# Nanobody swaps against the bacterial protein MacB

The target was the bacterial macrolide export ATP-binding/permease protein MacB, possibly a single domain of it.

Target sequence: MSNCLQLDHVDYAYGAAKILVLSDVSADFESGKMYAITGPSGAGKSTLLSLLAGLDAPSRGVVRFEGEDIAASGYAKHRREHVSLVFQDHNLIDYLTPEENLRLVSAKADMKILEELGLSREESKRNIMHLSGGQRQRVAVGRALVAPGRAILADEPTGSLDPEMTDEVIHLLQHAAHQIGKCVIVVTHSKRVADSADVVLRLRNKKLNRA

Starting nanobody, numbered sequentially like the target: QVQLQESGGGLVQAGGSLRLSCAASERARGVAYLGWFRQGPGKEREFAAAIKYIGRKTYYADSVKGRFTISRDNDKNTVYLQMNSLKPDDTAVYYCAALGKLEAENVRSPSEWDYWGQGTQVTVSS

Folding the sequences together gives this model.
């Protein structure tokens, strides 16, 4: 497996006080694997994910996609073509149907994939706002599955779900990694998610290490 | 590597019951379906049962419907086939299988399935 995303000696500091959040962080994330990034609240997990997504730039060091610095190839291109984001409160367009949301990233999305994501025909005809939280999250992960990018970056994707719905979201993330071959990186407080990942990393004391 | 290992086969009298297990490797987590196929003496490999992960929908061959039950234990990453009211015609090598893609055209077709176990013999005596 070749590396999909890399952190290369990354520092990150924020605010006028230059508060250091990440210090000399290096990590390789391979295609075909699901990674869980754990650590205490406020440790910088969401910051780390934002750097990998090209939503923010490191203070020092480089973020690479398939060996190339994402700053050199362009952050907007990286977000559009390389990565898909999944958030705890999903980033679906609420007044669109599930099919319409998927078609924003894949022209071939249709009713069949929605059935496989566990939506009935009737549920698939409703606006996202009328679905349960678990259904919406499965649609959000489904959108990331059909997107052309090779990486999925998920920020607490099960944080508001009951255990059964958590397991179904985890299953789709594992499917993305193991069956589609995407690089899946999940930041989470959930032991269930961490136990389901191929690799667990811990963010502590501004460093990222294998758990 | 997805690896599937069957167990629980053996000899049983007609009318009896047997429970097959299939332990799937951690790499198999995320496959869309797990299932069972069988191959009787001199016959082609044929569909017996499948279970879809999302929604837990089950599928059965007509010849086993009502007698066989497929189930799974997600924590153990194991799929089971409970076989009741066994008949001599149920004699076969039973194969565990996994289907990776979400959008299967025909889950009953062996050609749709990506990963296979080595099989376990079930023999039903009259």
């Amino acid at each position: 497996m070749s590396n999909c995303l890399q952190l290369d000696h990354v520092d990150y500091a924020y605010g006028a006080a230059k508060i250091l959040v990440l210090s000399d962080v290096s990590a390789d994330f391979e295609s075909g694997k699901m990674y869980a990034i754990t650590g205490p609240s406020g440790a910088g997990k969401s910051t780390l994910l934002s750097l990998l997504a090209g939503l923010d730039a490191p203070s020092r060091g480089v973020v690479r996609f398939e060996g190339e610095d994402i700053a050199a190839s362009g952050y907007a291109k990286h977000r559009r073509e390389h990565v898909s984001l999944v958030f705890q409160d999903h980033n679906l367009i609420d007044y669109l149907t599930p099919e319409e949301n998927l078609r924003l990233v894949s022209a071939k999305a249709d009713m069949k994939i929605l059935e496989e994501l566990g939506l009935s025909r009737e549920e698939s005809k409703r606006n996202i706002m009328h679905l349960s939280g678990g259904q919406r999250q499965r649609v959000a992960v489904g959108r990331a599955l059909v997107a052309p990018g090779r990486a999925i970056l998920a920020d607490e994707p099960t944080g508001s779900l009951d255990p059964e719905m958590t397991d179904e979201v985890i299953h789709l993330l594992q499917h993305a990694a193991h069956q589609i071959g995407k690089c899946v990186i999940v930041v989470t407080h959930s032991k269930r998610v961490a136990d389901s990942a191929d690799v667990v990393l811990r963010l502590r004391n501004k460093k990222l290490n294998r758990a | 590597q997805v690896q599937l290992q069957e167990s629980g086969g053996g000899l049983v009298q007609a009318g009896g019951s047997l429970r097959l297990s299939c332990a799937a490797s951690e790499r198999a987590r995320g496959v869309a379906y797990l299932g069972w196929f069988r191959q009787g003496p001199g016959k082609e490999r044929e569909f017996a049962a499948a279970i879809k992960y999302i929604g837990r929908k089950t599928y059965y061959a007509d010849s086993v419907k009502g007698r066989f039950t497929i189930s799974r234990d997600n924590d153990k990453n194991t799929v089971y086939l409970q076989m009741n009211s066994l008949k001599p015609d149920d004699t076969a090598v039973y194969y565990c299988a996994a289907l990776g893609k979400l959008e299967a055209e025909n889950v009953r077709s062996p050609s749709e399935w990506d990963y296979w176990g080595q099989g376990t013999q079930v023999t039903v005596s009259s």

All structures and binding effects were computed with a model, not measured.

## 1. Val31Leu, Glu105Trp, Tyr115Ala

These three swaps sent computed binding far below that of the starting design. Binder Val31 had made a backbone hydrogen bond to target His171, Glu105 a salt bridge to target Lys112, and Tyr115 a hydrogen bond to target Gln179. The variant could not be placed reliably, so no swap could be singled out.

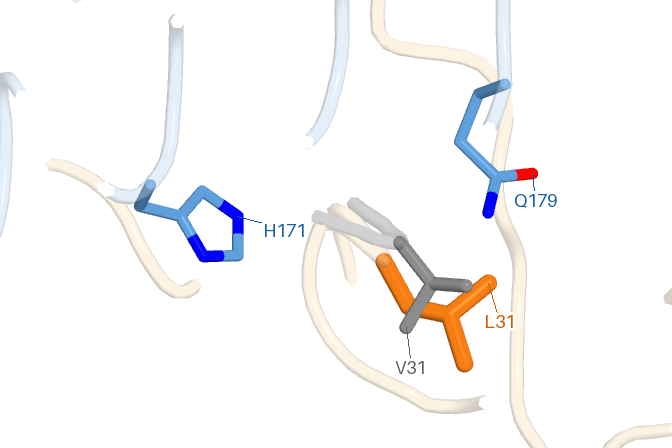
Val31Leu near target His171 and Gln179, with the old side chain gray, the new one orange and target residues blue. These views use one predicted model apiece and draw its polar contacts as dashes; the description keeps to bonds found in a majority of the models.

## 2. Gly55Arg

Gly55Arg left computed binding about level. This CDR2 position kept its backbone hydrogen bond to target Glu168, and the arginine lay against target Gly118, bonding to its backbone. The added contacts brought no clear benefit, and the starting design remained the running best.

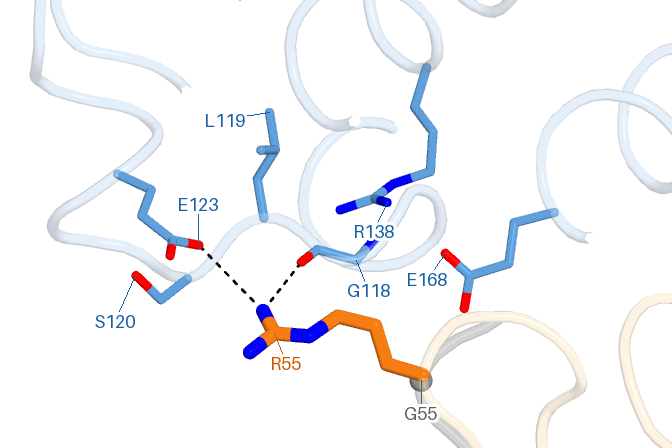
Gly55Arg with target residues including Gly118, Arg138 and Glu168.

## 3. Lys52Arg

With Lys52Arg in CDR2, computed binding went up. Both residues hydrogen-bonded to the backbone of target Glu115, but the salt bridge moved from target Glu116 to Glu115, while binder Tyr33 settled against Glu116. Arginine's broad charged group may have suited this acidic pair better than lysine's single amine. This design became the running best.

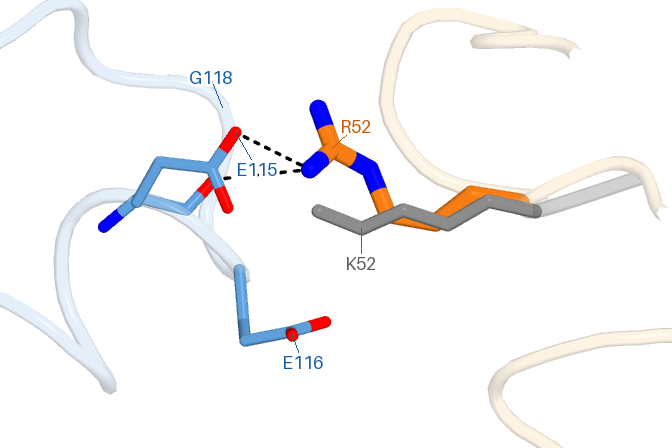
Lys52Arg beside target Glu115, Glu116 and Gly118.

## 4. Arg52His, Tyr53Asp, Leu102Asn

Computed binding fell steeply with this trio, and no dependable pose emerged. Binder Arg52 had paired with target Glu115, Tyr53 had rested on target Glu168 and His171, and Leu102 in CDR3 had covered target Glu116 and His175. Losing a positive charge, adding an acid near a glutamate and giving up nonpolar packing could each have contributed.

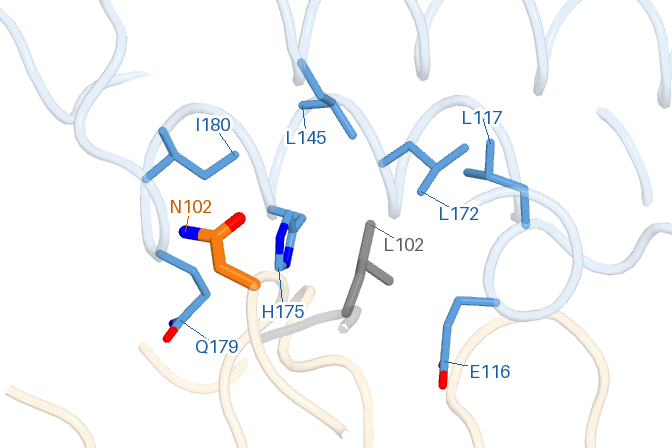
Leu102Asn, laid onto the earlier design's pose, with target residues including Glu116, Leu117 and His175.

## 5. Arg27Leu, Gly30Ala, Lys57Arg

Together, these swaps drove computed binding far down. In CDR1, Arg27 had reached target His178 and the backbone of target Gly32, while Gly30 had bonded through its own backbone to target His175. Lys57 in CDR2 had formed a salt bridge with target Glu115. Without a trustworthy new pose, the cause stayed unresolved.

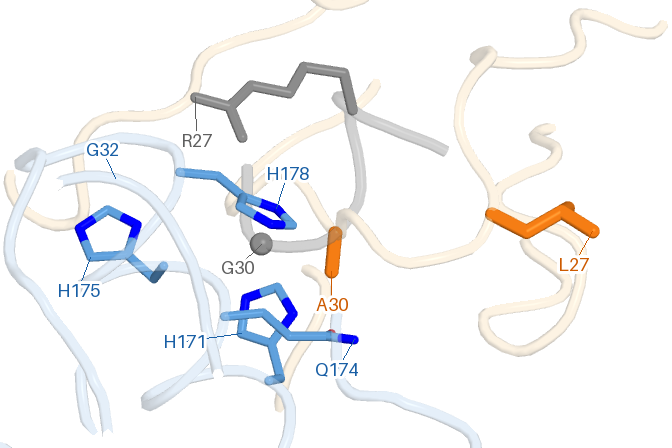
Gly30Ala and Arg27Leu, laid onto the earlier design's pose, near target Gly32, His175 and His178.

## 6. Tyr115Leu

Tyr115Leu lowered computed binding. The CDR3 tyrosine had only grazed target Gln179, and leucine made no lasting contact. Elsewhere, binder Arg27 let go of target Gly32 and His178, and binder Ile54 of target His171. New contacts, including a salt bridge from binder Arg56 to target Glu164, did not compensate. The tyrosine may have helped indirectly, by positioning the loops.

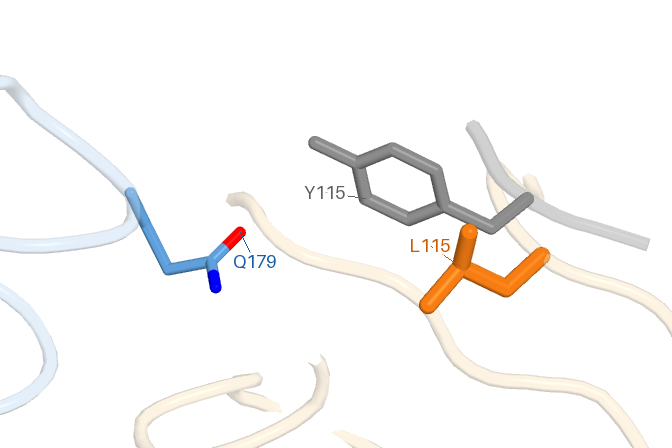
Tyr115Leu near target Gln179.

## 7. Leu34Met, Tyr53Trp, Glu103Tyr

Computed binding went down with this combination. Binder position 34 had no steady contact before or after. Trp53 kept the tyrosine's packing, reached target Asp167 and hydrogen-bonded to target His171. Tyr103 traded contact with target Ile113 for target Lys112 and Glu116. These richer contacts did not explain the decline.

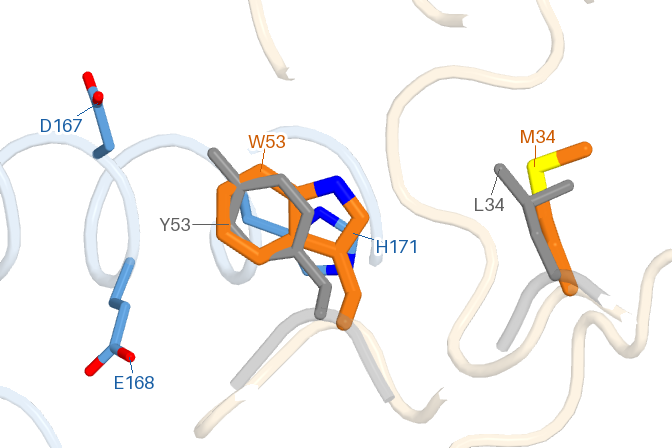
Tyr53Trp and Leu34Met with target Asp167, Glu168 and His171.

## 8. Arg29Asn, Ala32Gly, Tyr53Asp

A large drop in computed binding followed these swaps, and the pose was uncertain. Binder Arg29 had contacted target Gln174 and His178, while Ala32 had only brushed target His171 and His175. As in design 4, an aspartate replacing Tyr53 might have been repelled by target Glu168, but neither design tested it alone.

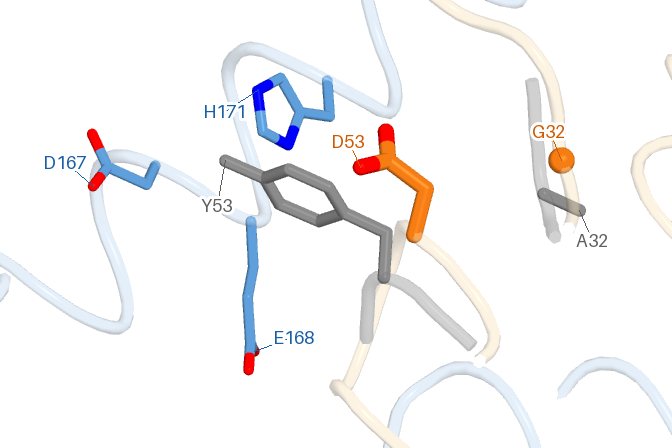
Tyr53Asp and Ala32Gly with target Asp167, Glu168 and His171.

## 9. Gly55Arg

Tried again, now alongside Arg52, Gly55Arg raised computed binding. The backbone hydrogen bond to target Glu168 persisted, and this time the side chain added a salt bridge to it, perhaps outweighing the nearby positive charge of target Arg138. Binder Arg52 also gained packing against target Glu116. The contrast with design 2 suggested that the swap's value depended on position 52. The running best now carried both arginines.

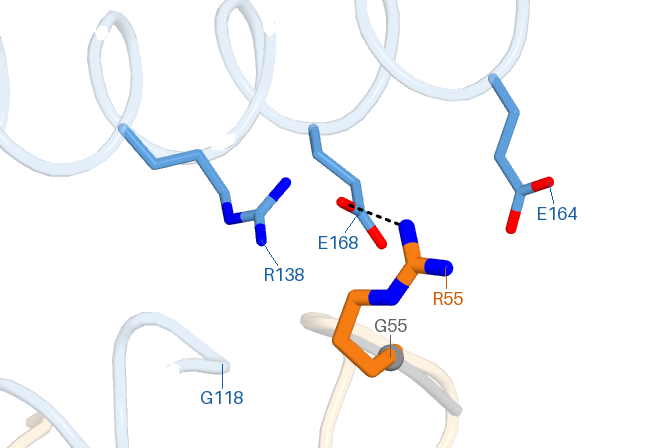
Gly55Arg among target Gly118, Arg138, Glu164 and Glu168.

## 10. Arg29Lys, Gly30Pro, Tyr115Gln

This set took computed binding down sharply and gave no credible pose. Binder Arg29 had contacted target Gln174 and His178, and Tyr115 had skimmed target Gln179. Proline restricts the backbone and lacks an amide hydrogen, so it may have disturbed the bond from Gly30 to target His175, though its effect was not isolated.

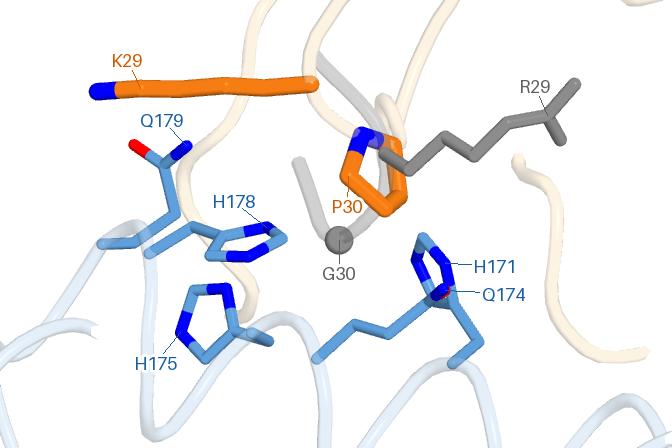
Gly30Pro and Arg29Lys near target Gln174, His175 and His178.

## 11. Ile54Thr

Ile54Thr alone made computed binding plunge. The CDR2 isoleucine had nestled among target Leu117, Arg138, Glu168, His171 and Leu172, whereas threonine retained only Leu117. The smaller, polar side chain probably failed to fill this partly hydrophobic site. A new contact between binder Arg55 and target Gly118 did not offset the loss.

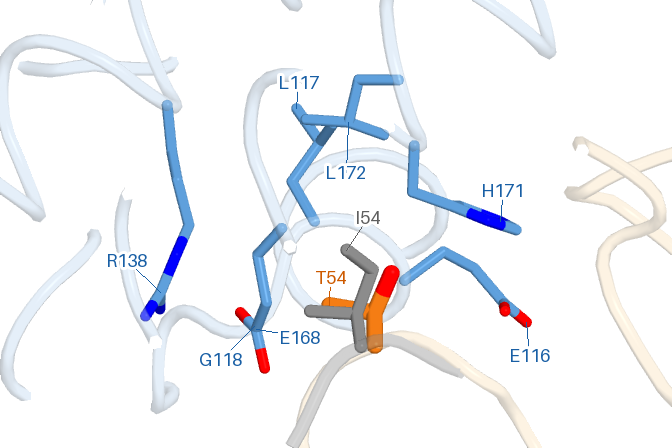
Ile54Thr among target Leu117, Arg138, Glu168, His171 and Leu172.

## 12. Arg27Lys, Arg29Lys, Tyr53Arg

With these swaps, computed binding ended far below the running best. Binder Arg27 had made only glancing contact, Arg29 had engaged target Gln174 and His178, and Tyr53 had lain against target Glu168 and His171. Losing the aromatic ring may have mattered, but the variant's placement was too uncertain to tell.

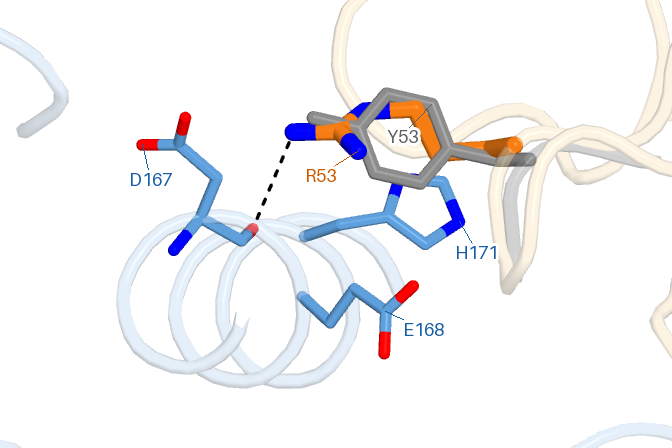
Tyr53Arg beside target Asp167, Glu168 and His171.

## 13. Gly30Ser, Tyr33Arg, Glu103Ile

Computed binding rose with these three swaps. In CDR1, Ser30 kept the backbone bond to target His175, added a hydrogen bond to target Gln179 and fitted against target Gln174 and His178. Arg33 replaced the tyrosine's hydrogen bond and packing at target Glu116 with a salt bridge. In CDR3, Ile103 removed a negative charge near target Asp110 and lay across that residue and target Lys112 and Ile113.

Neighbouring contacts shifted too: binder Arg27 gained a salt bridge to target Asp198, while binder Leu102 left target His175. Better charge matching and packing plausibly helped, though no single swap could be credited. All three entered the running best.

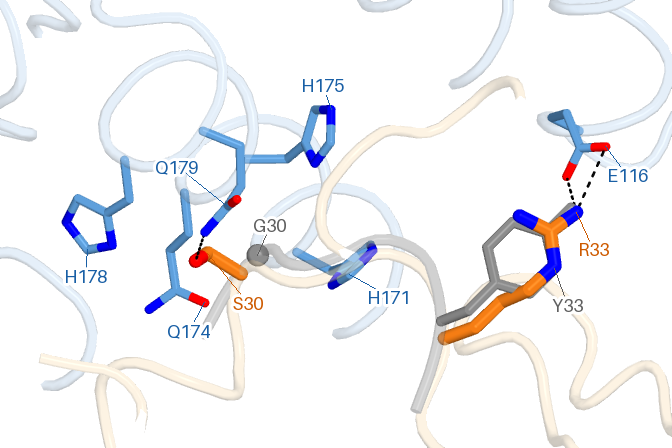
Gly30Ser and Tyr33Arg with target residues including Glu116, His175 and Gln179.

## 14. Arg52Tyr

Arg52Tyr cut computed binding heavily. Tyrosine still touched and hydrogen-bonded to target Glu116, but lost the salt bridge there and the bond to the backbone of target Glu115. Binder Tyr53 also parted from target Glu168, and framework Asp75 from target Arg192. The acidic patch appeared to favor a long, positive side chain.

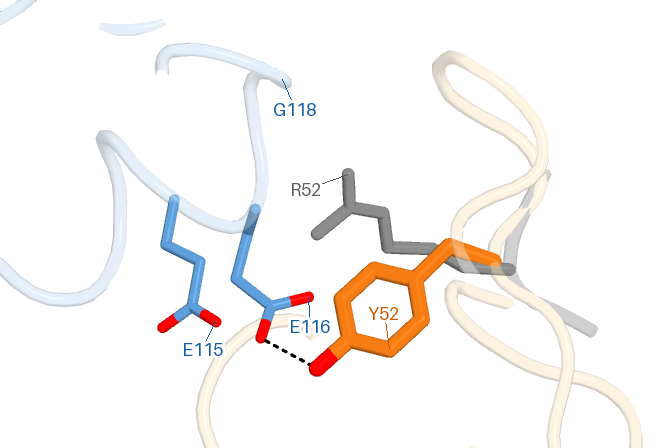
Arg52Tyr beside target Glu115, Glu116 and Gly118.

## 15. Arg33Tyr, Arg55Gly, Ile103Tyr

Computed binding went far down after these swaps. Binder Tyr33 offered target Glu116 a hydrogen bond in place of a salt bridge, Gly55 kept the backbone bond to target Glu168, and Tyr103 held target Ile113 but not Asp110 or Lys112. Binder Arg52 and Asp75 lost their salt bridges as well. Weaker charge pairing and reduced packing may both have played a part.

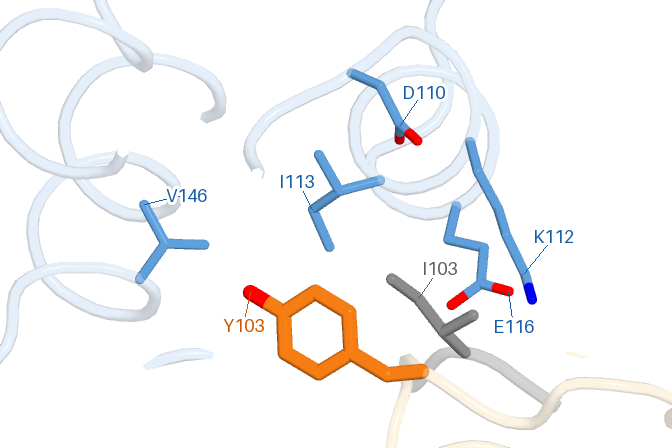
Ile103Tyr near target Asp110, Lys112 and Ile113.

## 16. Arg52Phe, Ile103Leu, Tyr115Trp

These swaps produced a steep fall in computed binding. Binder Leu103 kept the isoleucine's partners, and Trp115 leaned more fully on target Gln179. Phe52 still touched target Glu116 but made none of arginine's polar bonds. Binder Tyr53 and Asp75 lost the same contacts as in design 14, which pointed to position 52 without clearing the other swaps.

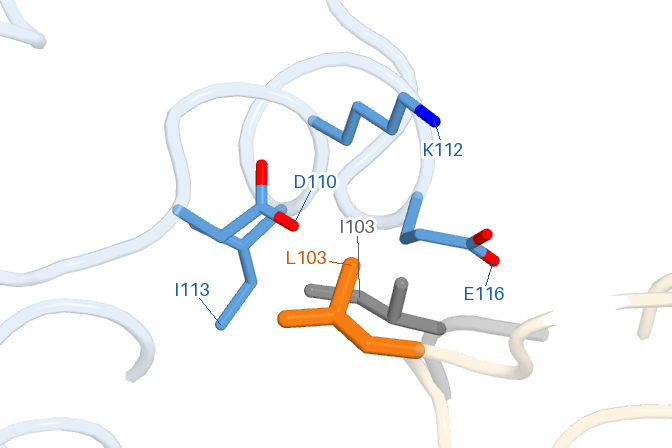
Ile103Leu near target Asp110, Lys112, Ile113 and Glu116.

## The best design and what the predictions favored

Design 13 was the best overall, with computed binding far above the start. It carried Gly30Ser, Tyr33Arg, Lys52Arg, Gly55Arg and Glu103Ile.

Final sequence: QVQLQESGGGLVQAGGSLRLSCAASERARSVARLGWFRQGPGKEREFAAAIRYIRRKTYYADSVKGRFTISRDNDKNTVYLQMNSLKPDDTAVYYCAALGKLIAENVRSPSEWDYWGQGTQVTVSS

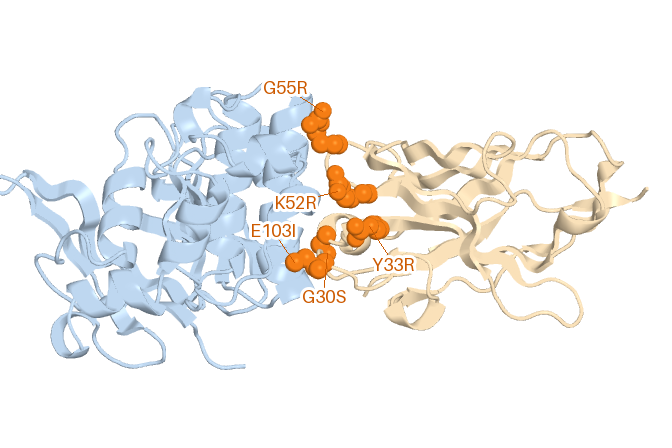
The whole final complex, with the target pale blue, the binder pale orange and side chains that differ from the start as orange spheres.

The predictions spoke most clearly about CDR2. They favored arginine at 52, facing target Glu115 and Glu116, and hydrophobic isoleucine at 54, against target Leu117 and Leu172. Arginine at 55 helped only once Arg52 was present. Tyrosine at 53 was never bettered, although its replacements always came with other swaps.

As a group, the predictions also favored small, polar serine at binder position 30, positive arginine at 33 beside target Glu116, and nonpolar isoleucine at 103 near target Asp110. Salt bridges from binder Arg27, Lys57 and Asp75 rounded out the modelled interface.

They argued against an uncharged aromatic at binder position 52, a small polar residue at 54, and trimming Tyr115 to leucine despite its faint contact. Extra contacts alone did not guarantee higher computed binding.